# Side-chain replacements in a minibinder against an IS200/IS605 family transposase

The target is an IS200/IS605 family transposase from Acidobacteriota, possibly a single domain of the protein. Its site combines a strand available for backbone pairing, a largely hydrophobic helical surface and the loops around them.

Target sequence: MRKPGTAVPGRRAAGTSPAGTAPMAHKYPNVLIHLVFSTKQRRDLIPVQLHAMLWKYLAGIGRNHKIPVFCAGGTSNHVHLLIALPSDVTVAKAVQVLKANSSRWIGEHGIAFAWQEGYGAFSVSASNVAIVRHYIEHQAEHHAKRSYEDEFVTLLRKTGVEFEPDQVFG

Starting minibinder, 65 residues: MKILREKKLMMKNGYIIVKEKEGNIFEVIVVNLKTGEEYVGIWALDLEDEDSRRLIRALRRLIAQ

The predicted pose of the binder on its target:
Amino acid sequence: MRKPGTAVPGRRAAGTSPAGTAPMAHKYPNVLIHLVFSTKQRRDLIPVQLHAMLWKYLAGIGRNHKIPVFCAGGTSNHVHLLIALPSDVTVAKAVQVLKANSSRWIGEHGIAFAWQEGYGAFSVSASNVAIVRHYIEHQAEHHAKRSYEDEFVTLLRKTGVEFEPDQVFG
Amino acid sequence: MKILREKKLMMKNGYIIVKEKEGNIFEVIVVNLKTGEEYVGIWALDLEDEDSRRLIRALRRLIAQ
């Protein structure tokens, strides 16, 4: 990781380590993660009128916690996010942060609300970013009945690995 | 996190590893041998959630093959 130089006009040594050795200037590699989680019992608890604001609010939560959210989408009963997961943040922690802050915000709109415990989280290769982003951004165009099992099948299909249906579907 | 059970399933152009971990956490690794790419999916599942239970049963069936 680089800090700006100084000692030259127009350059900064401002990369002076904050509080000493500057972990703030140190960047960890990020992993791209597709997150999925749903409302309690998959009930349609997110009013359609709130959808766009909620997606933006989720991105804001990520920004405030240094977990970049590249896109967010979903339906009245679940959300999808594409995030960059810092190497010092677990998937479980990222989900916890996103759920806790968004649940509080939704409740401030007078809505009785809870997220379902649990989540799905999937690595996203560079070659699949555009496909995953498109999938997330077009969730409103699909029926709202997407299960974790459906997302598992979707993951398998995105990999390009050829499987026999009876090996996976039983 | 302790792995309780796992299974490797060979496919035509890759393989899948399904791992069941403590706390109803499942990890699925897919390797595409044509591209050399690896994909990872992790689910934290809740036994009180029907959606979670359906996926748990499916993943356990895969492991039991």

In the starting design, the binder's fourth strand pairs with target Tyr119, Ala121 and Ser123, its helix lies against target Tyr148 and Phe152, and its first strand and the following loop cover the region around target Val161. All structures here are generated by a model, and all effects on binding are predicted from them rather than measured. Each variant is built from and compared with the incumbent, the best design so far.

## 1. Asn13→Tyr and Gly14→Phe

Binder Asn13, in a loop, hydrogen-bonds to the backbone of target Gly160 and Glu162, while Gly14, in strand 2, grazes target Val161. The variant underperforms by a wide margin in silico. It cannot be placed reliably on the target. Lost hydrogen bonds or a strained turn could be responsible.

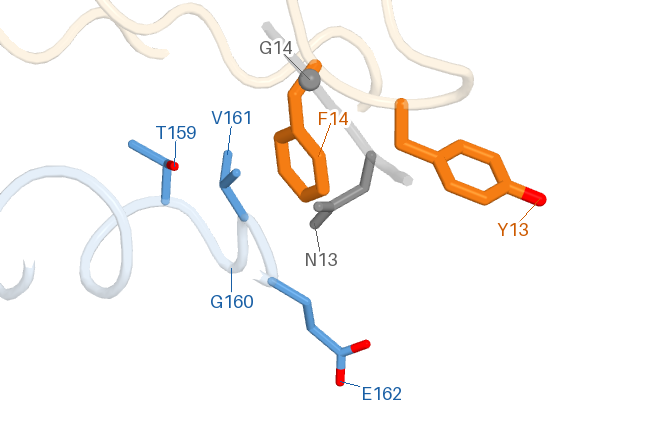
Asn13→Tyr and Gly14→Phe near target Gly160, Val161 and Glu162, with old side chains in gray, new ones in orange and target residues in blue. Each close-up shows one of several predicted models, with close polar atoms joined by dashes; the discussion ignores those that don't recur across predictions.

## 2. Val30→Asn and Gln65→Ile

Binder Val30, in strand 3, rests against target Thr159 and Val161, and the terminal Gln65 hydrogen-bonds to the backbone of target Gln167. The modelled interaction gets weaker. Asn30 bonds to the backbone of target Leu155 and touches Leu156 and Thr159, but Ile65 finds no lasting partner. The cost may come from burying an amide among nonpolar groups, losing the terminal bond, or both.

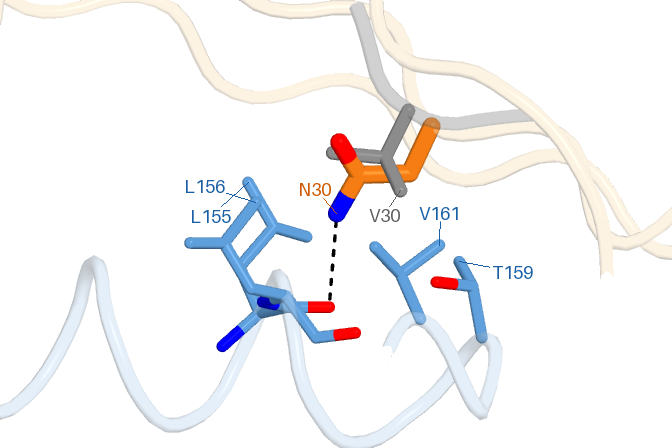
Val30→Asn beside target Leu155, Leu156, Thr159 and Val161.

## 3. Met11→Asn and Trp43→Ile

Binder Met11, in strand 1, contacts target Val161, Phe163 and Gln167. Trp43, in the binder's strand 4, lies against target Gly120, Phe122, Tyr148 and Phe152. In silico, the pair underperforms severely. No dependable binding arrangement emerges, plausibly because both replacements remove hydrophobic surface from the interface.

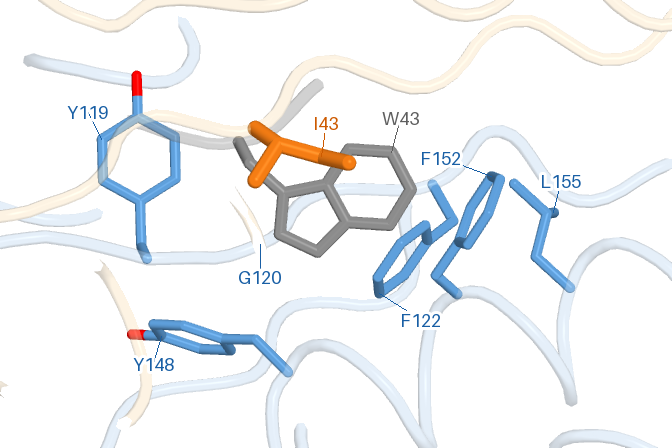
Trp43→Ile near target Phe122, Tyr148 and Phe152, with the variant laid onto the earlier design's pose.

## 4. Met11→Asn and Asp51→His

Binder Met11 covers target Val161, Phe163 and Gln167. Asp51, in the binder's helix, forms a salt bridge with target Arg42 and a hydrogen bond to the backbone of target Tyr148. The result is a weaker modelled interaction.

Asn11 retains only target Val161. His51 touches Arg42 and bonds to the backbone of target Lys145, but the salt bridge is gone. Either loss could matter. Because this complex still forms in the model with Asn11, Trp43→Ile probably contributes to the larger loss in variant 3.

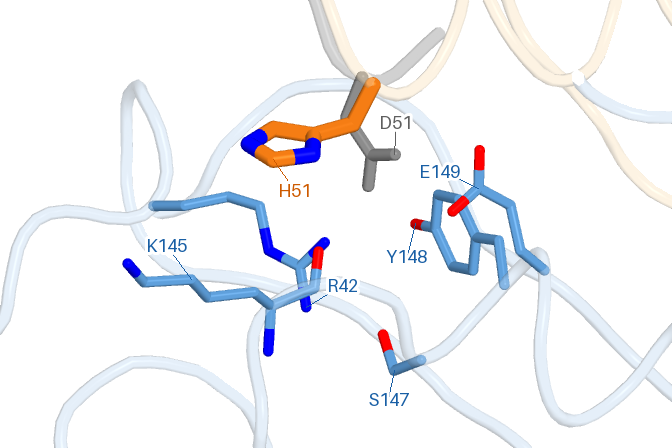
Asp51→His beside target Arg42, Lys145 and Tyr148.

## 5. Asn13→Gln and Ala44→Leu

Binder Asn13 bonds to the backbone of target Gly160 and Glu162, and Ala44, in strand 4, touches target Tyr119 and pairs with its backbone. The modelled interaction is essentially unchanged, and the starting design remains the incumbent. Gln13 loses the loop hydrogen bonds, whereas Leu44 keeps the pairing and adds contact with target Gly118. The effects may offset each other, or both may be small.

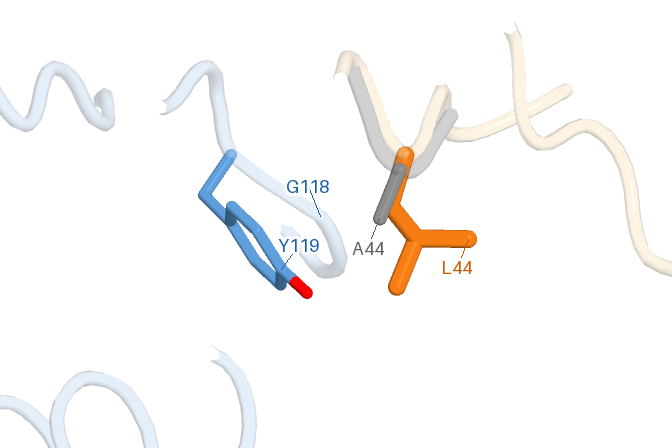
Ala44→Leu beside target Gly118 and Tyr119.

## 6. Lys12→Tyr and Gly14→Trp

Binder Lys12, in a loop, leans on target Glu162, and Gly14 makes only marginal contact with target Val161. This variant heavily underperforms the incumbent in silico. Its position on the target is uncertain. As in variant 1, a large ring replaces glycine, suggesting that the turn needs glycine's backbone freedom, although losing the lysine beside an acidic residue may also contribute.

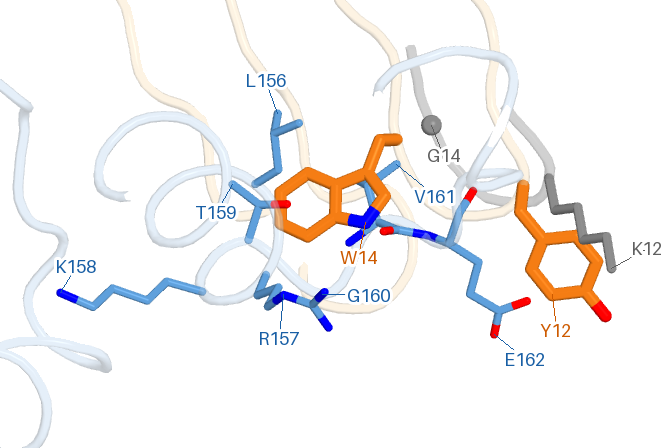
Lys12→Tyr and Gly14→Trp near target Gly160, Val161 and Glu162, with the variant laid onto the earlier design's pose.

## 7. Met11→Phe

Binder Met11 lays a flexible side chain across target Val161, Phe163 and Gln167. With this single replacement the modelled interaction gets stronger, and the variant becomes the incumbent. Phe11 keeps those partners, so the gain probably reflects fit: a rigid aromatic ring may cover this mostly nonpolar patch more fully than methionine does.

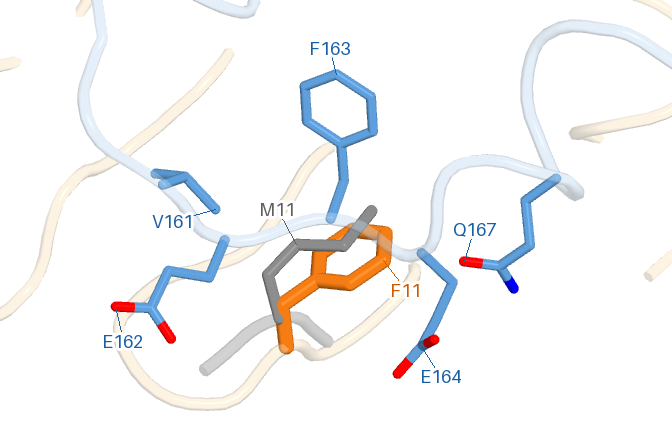
Met11→Phe beside target Val161, Phe163 and Gln167.

## 8. Ala44→Gly and Asp51→Glu

Binder Ala44 pairs with target Tyr119, while Asp51 bridges to target Arg42 and contacts Ser147 and Tyr148. The variant outperforms the incumbent by a large margin in silico, and both replacements are carried forward.

Gly44 preserves the backbone pairing, and Glu51 preserves the aspartate's interactions. Binder Trp43 gains a hydrogen bond to target Glu151 and binder Val28 reaches target Leu155, although contacts with target Gln116 are lost. A smaller strand residue and a longer acid may let the binder settle differently, but their contributions cannot be separated.

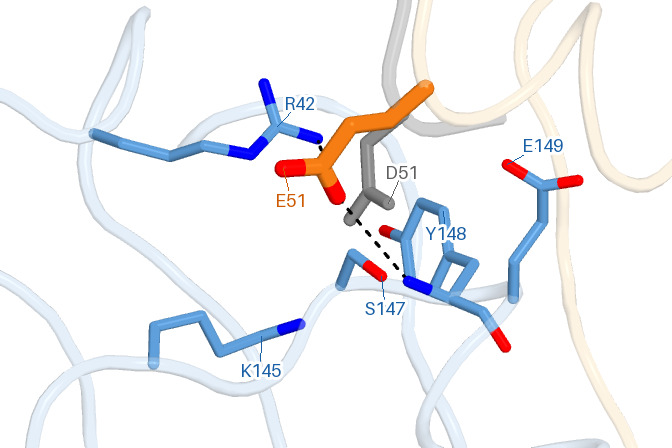
Asp51→Glu beside target Arg42, Ser147 and Tyr148.

## 9. Trp43→Met and Gly44→His

Binder Trp43 now sits among target Phe122, Tyr148, Phe152 and Leu155 and bonds to Glu151, while Gly44 pairs with target Tyr119. The modelled interaction gets much weaker. The binder shifts, with Met43 reaching only target Phe122 and Phe152, and His44 lying along target Glu117 to Tyr119. Losing the indole's broad face and hydrogen-bond donor is a likely cause, though the histidine may share responsibility.

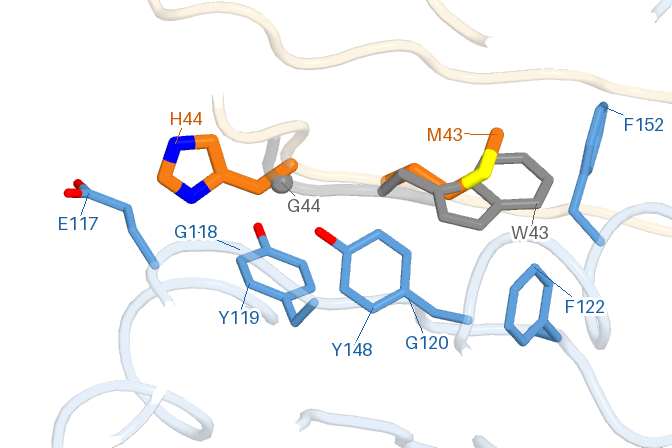
Trp43→Met and Gly44→His near target Tyr119, Phe122, Tyr148 and Phe152.

## 10. Leu45→Tyr and Leu62→Tyr

Binder Leu45, in strand 4, touches target Tyr148, and Leu62, in the helix, touches target Phe152 and Val168. Together the replacements underperform drastically in silico. The model yields no trustworthy placement. Tyrosine may be too bulky or too polar for at least one of these hydrophobic positions.

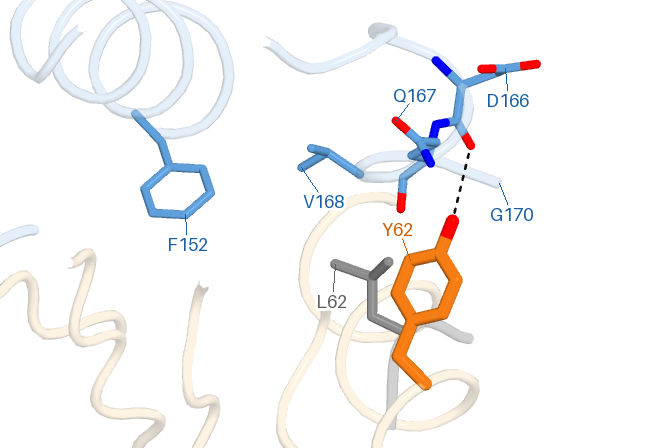
Leu62→Tyr near target Phe152, Gln167 and Val168.

## 11. Thr35→Tyr

Binder Thr35 lies in a loop and has no persistent contact with the target. The replacement leaves the modelled interaction far weaker. Tyr35 also lacks a steady partner, yet the binder moves, losing the bond from its Trp43 to target Glu151 and the contact from its Phe11 to target Val168. The local contacts do not explain this shift.

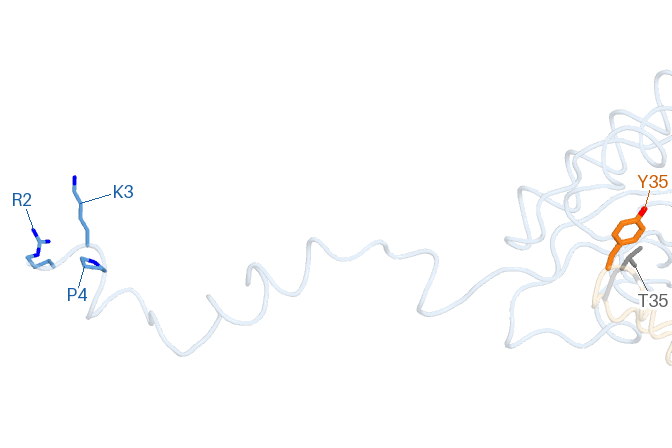
Thr35→Tyr with target Arg2, Lys3 and Pro4.

## 12. Gly14→Asn and Tyr39→Arg

Binder Gly14 brushes target Val161, and Tyr39, in strand 4, lies against target Lys158 and Thr159. The variant underperforms sharply in silico. No well-defined complex is predicted. Disruption of the glycine turn would fit variants 1 and 6, but an arginine near target Lys158 could also introduce charge repulsion.

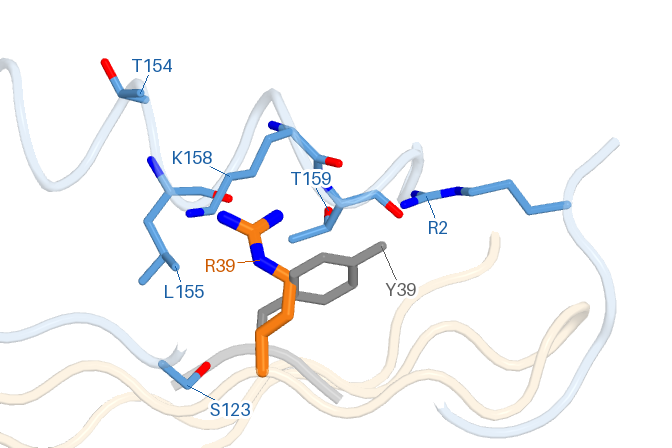
Tyr39→Arg near target Leu155, Lys158 and Thr159, with the variant laid onto the earlier design's pose.

## 13. Tyr39→Asn and Ala58→Ile

Binder Tyr39 contacts target Lys158 and Thr159, whereas Ala58, in the helix, makes no sustained target contact. A stronger modelled interaction results, and both replacements enter the incumbent.

Asn39 stays against Lys158 and hydrogen-bonds to Thr159. Ile58 reaches target Glu149, Phe152 and Phe169, apparently filling space that alanine leaves open. The gain could come from the polar contact, the extended hydrophobic face, or both.

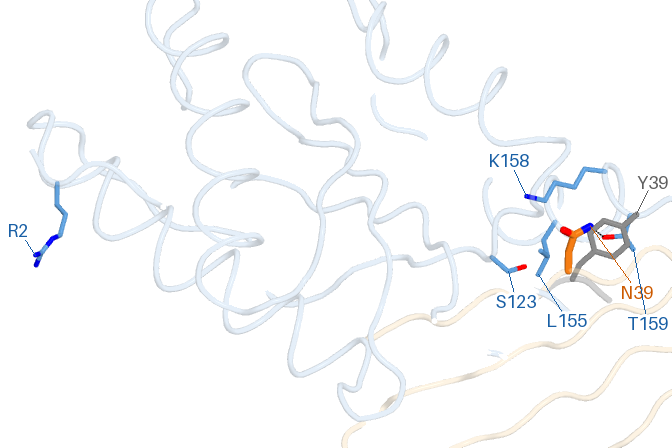
Tyr39→Asn beside target Lys158 and Thr159.

## 14. Leu62→Val

Binder Leu62 meets target Phe152 and Val168 near the end of the helix. The variant performs on a par with the incumbent in silico and is not retained. Val62 keeps Val168 but no longer reaches Phe152. That contact appears dispensable, perhaps because other binder residues already surround the ring.

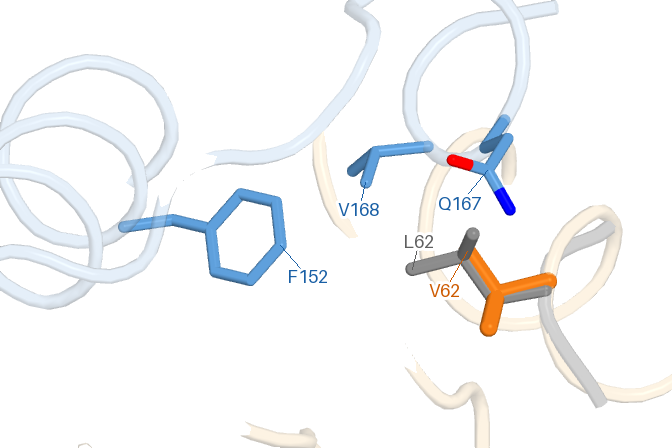
Leu62→Val beside target Phe152 and Val168.

## 15. Gly44→Phe

Binder Gly44 engages target Tyr119 through backbone pairing alone. The modelled interaction becomes much weaker. Phe44 keeps the pairing and adds contact with target Gly118 and Tyr119, but binder Trp43 loses target Glu151 and binder Ile58 loses target Phe152.

The ring may unseat the binder at these other positions. Leucine appears tolerated here in variant 5, before those contacts exist, so the penalty may depend on side-chain shape or on the surrounding design.

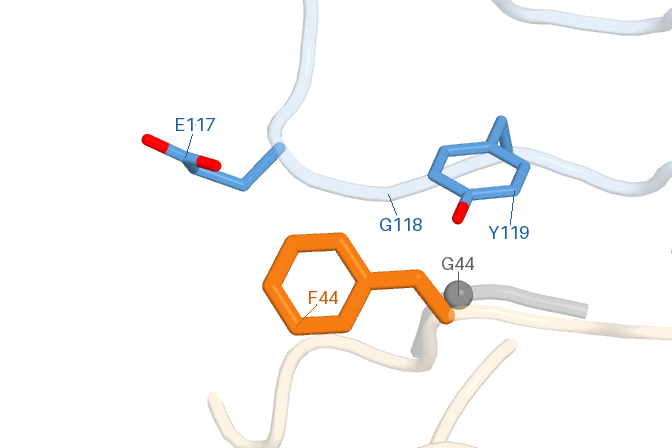
Gly44→Phe beside target Glu117, Gly118 and Tyr119.

## 16. Val30→Tyr

Binder Val30 now contacts target Leu155, Leu156, Thr159 and Val161. The modelled interaction stays about level, and the incumbent is kept. Tyr30 reaches target Phe152 and bonds to its backbone, while binder Val28 loses target Leu155 and binder Ile58 loses Phe152. The larger side chain seems to trade its neighbours' contacts for its own.

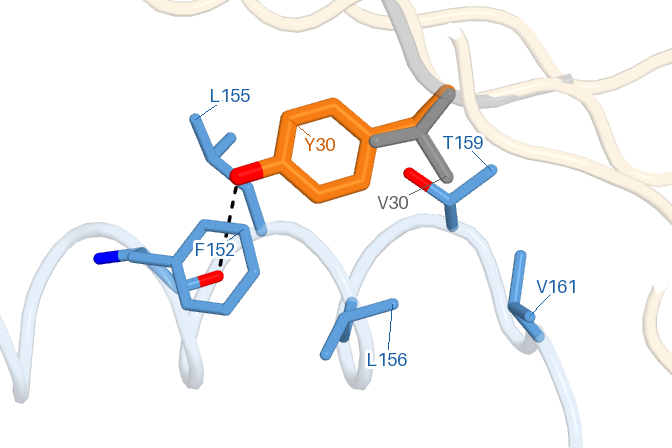
Val30→Tyr beside target Phe152, Leu155, Leu156 and Thr159.

## The resulting design and the target's preferences

The best design overall is variant 13, which carries Met11→Phe, Tyr39→Asn, Ala44→Gly, Asp51→Glu and Ala58→Ile. It far outperforms the starting design in silico, and its interface is predicted with confidence.

Final sequence: MKILREKKLMFKNGYIIVKEKEGNIFEVIVVNLKTGEENVGIWGLDLEDEESRRLIRILRRLIAQ

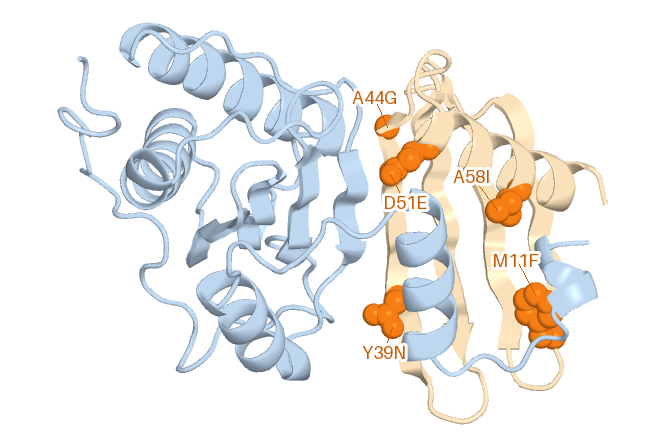
The whole final complex, with the target in pale blue, the binder in pale orange and side chains that differ from the start as orange spheres.

The predictions favor a binder that pairs its backbone at positions 40, 42 and 44 with target Ser123, Ala121 and Tyr119, and covers target Tyr148 and Phe152 with hydrophobic side chains. In the binder, Trp43 supplies a broad ring and a hydrogen bond to target Glu151, supported by aliphatic residues at 28, 45, 55, 58, 59 and 62. Phenylalanine at binder position 11, against target Val161 and Phe163, is the only improvement shown in isolation.

Around this core, the predictions favor an acid at binder position 51 facing target Arg42, and are consistent with short amides at 13, 32 and 39 bonding to the stretch from target Thr159 to Glu162. Glu51 and Gly44 are favored as a pair, as are Asn39 and Ile58. Valine at 62 and tyrosine at 30 are tolerated without predicted benefit.

The clearest choices to avoid in the binder are phenylalanine at 44 and tyrosine at 35. Paired replacements also argue, less directly, against replacing Gly14 or Trp43, placing asparagine at 11 or 30, removing the acid at 51, or installing tyrosines at 45 and 62. Added bulk is expected to help only where it leaves the rest of the interface seated.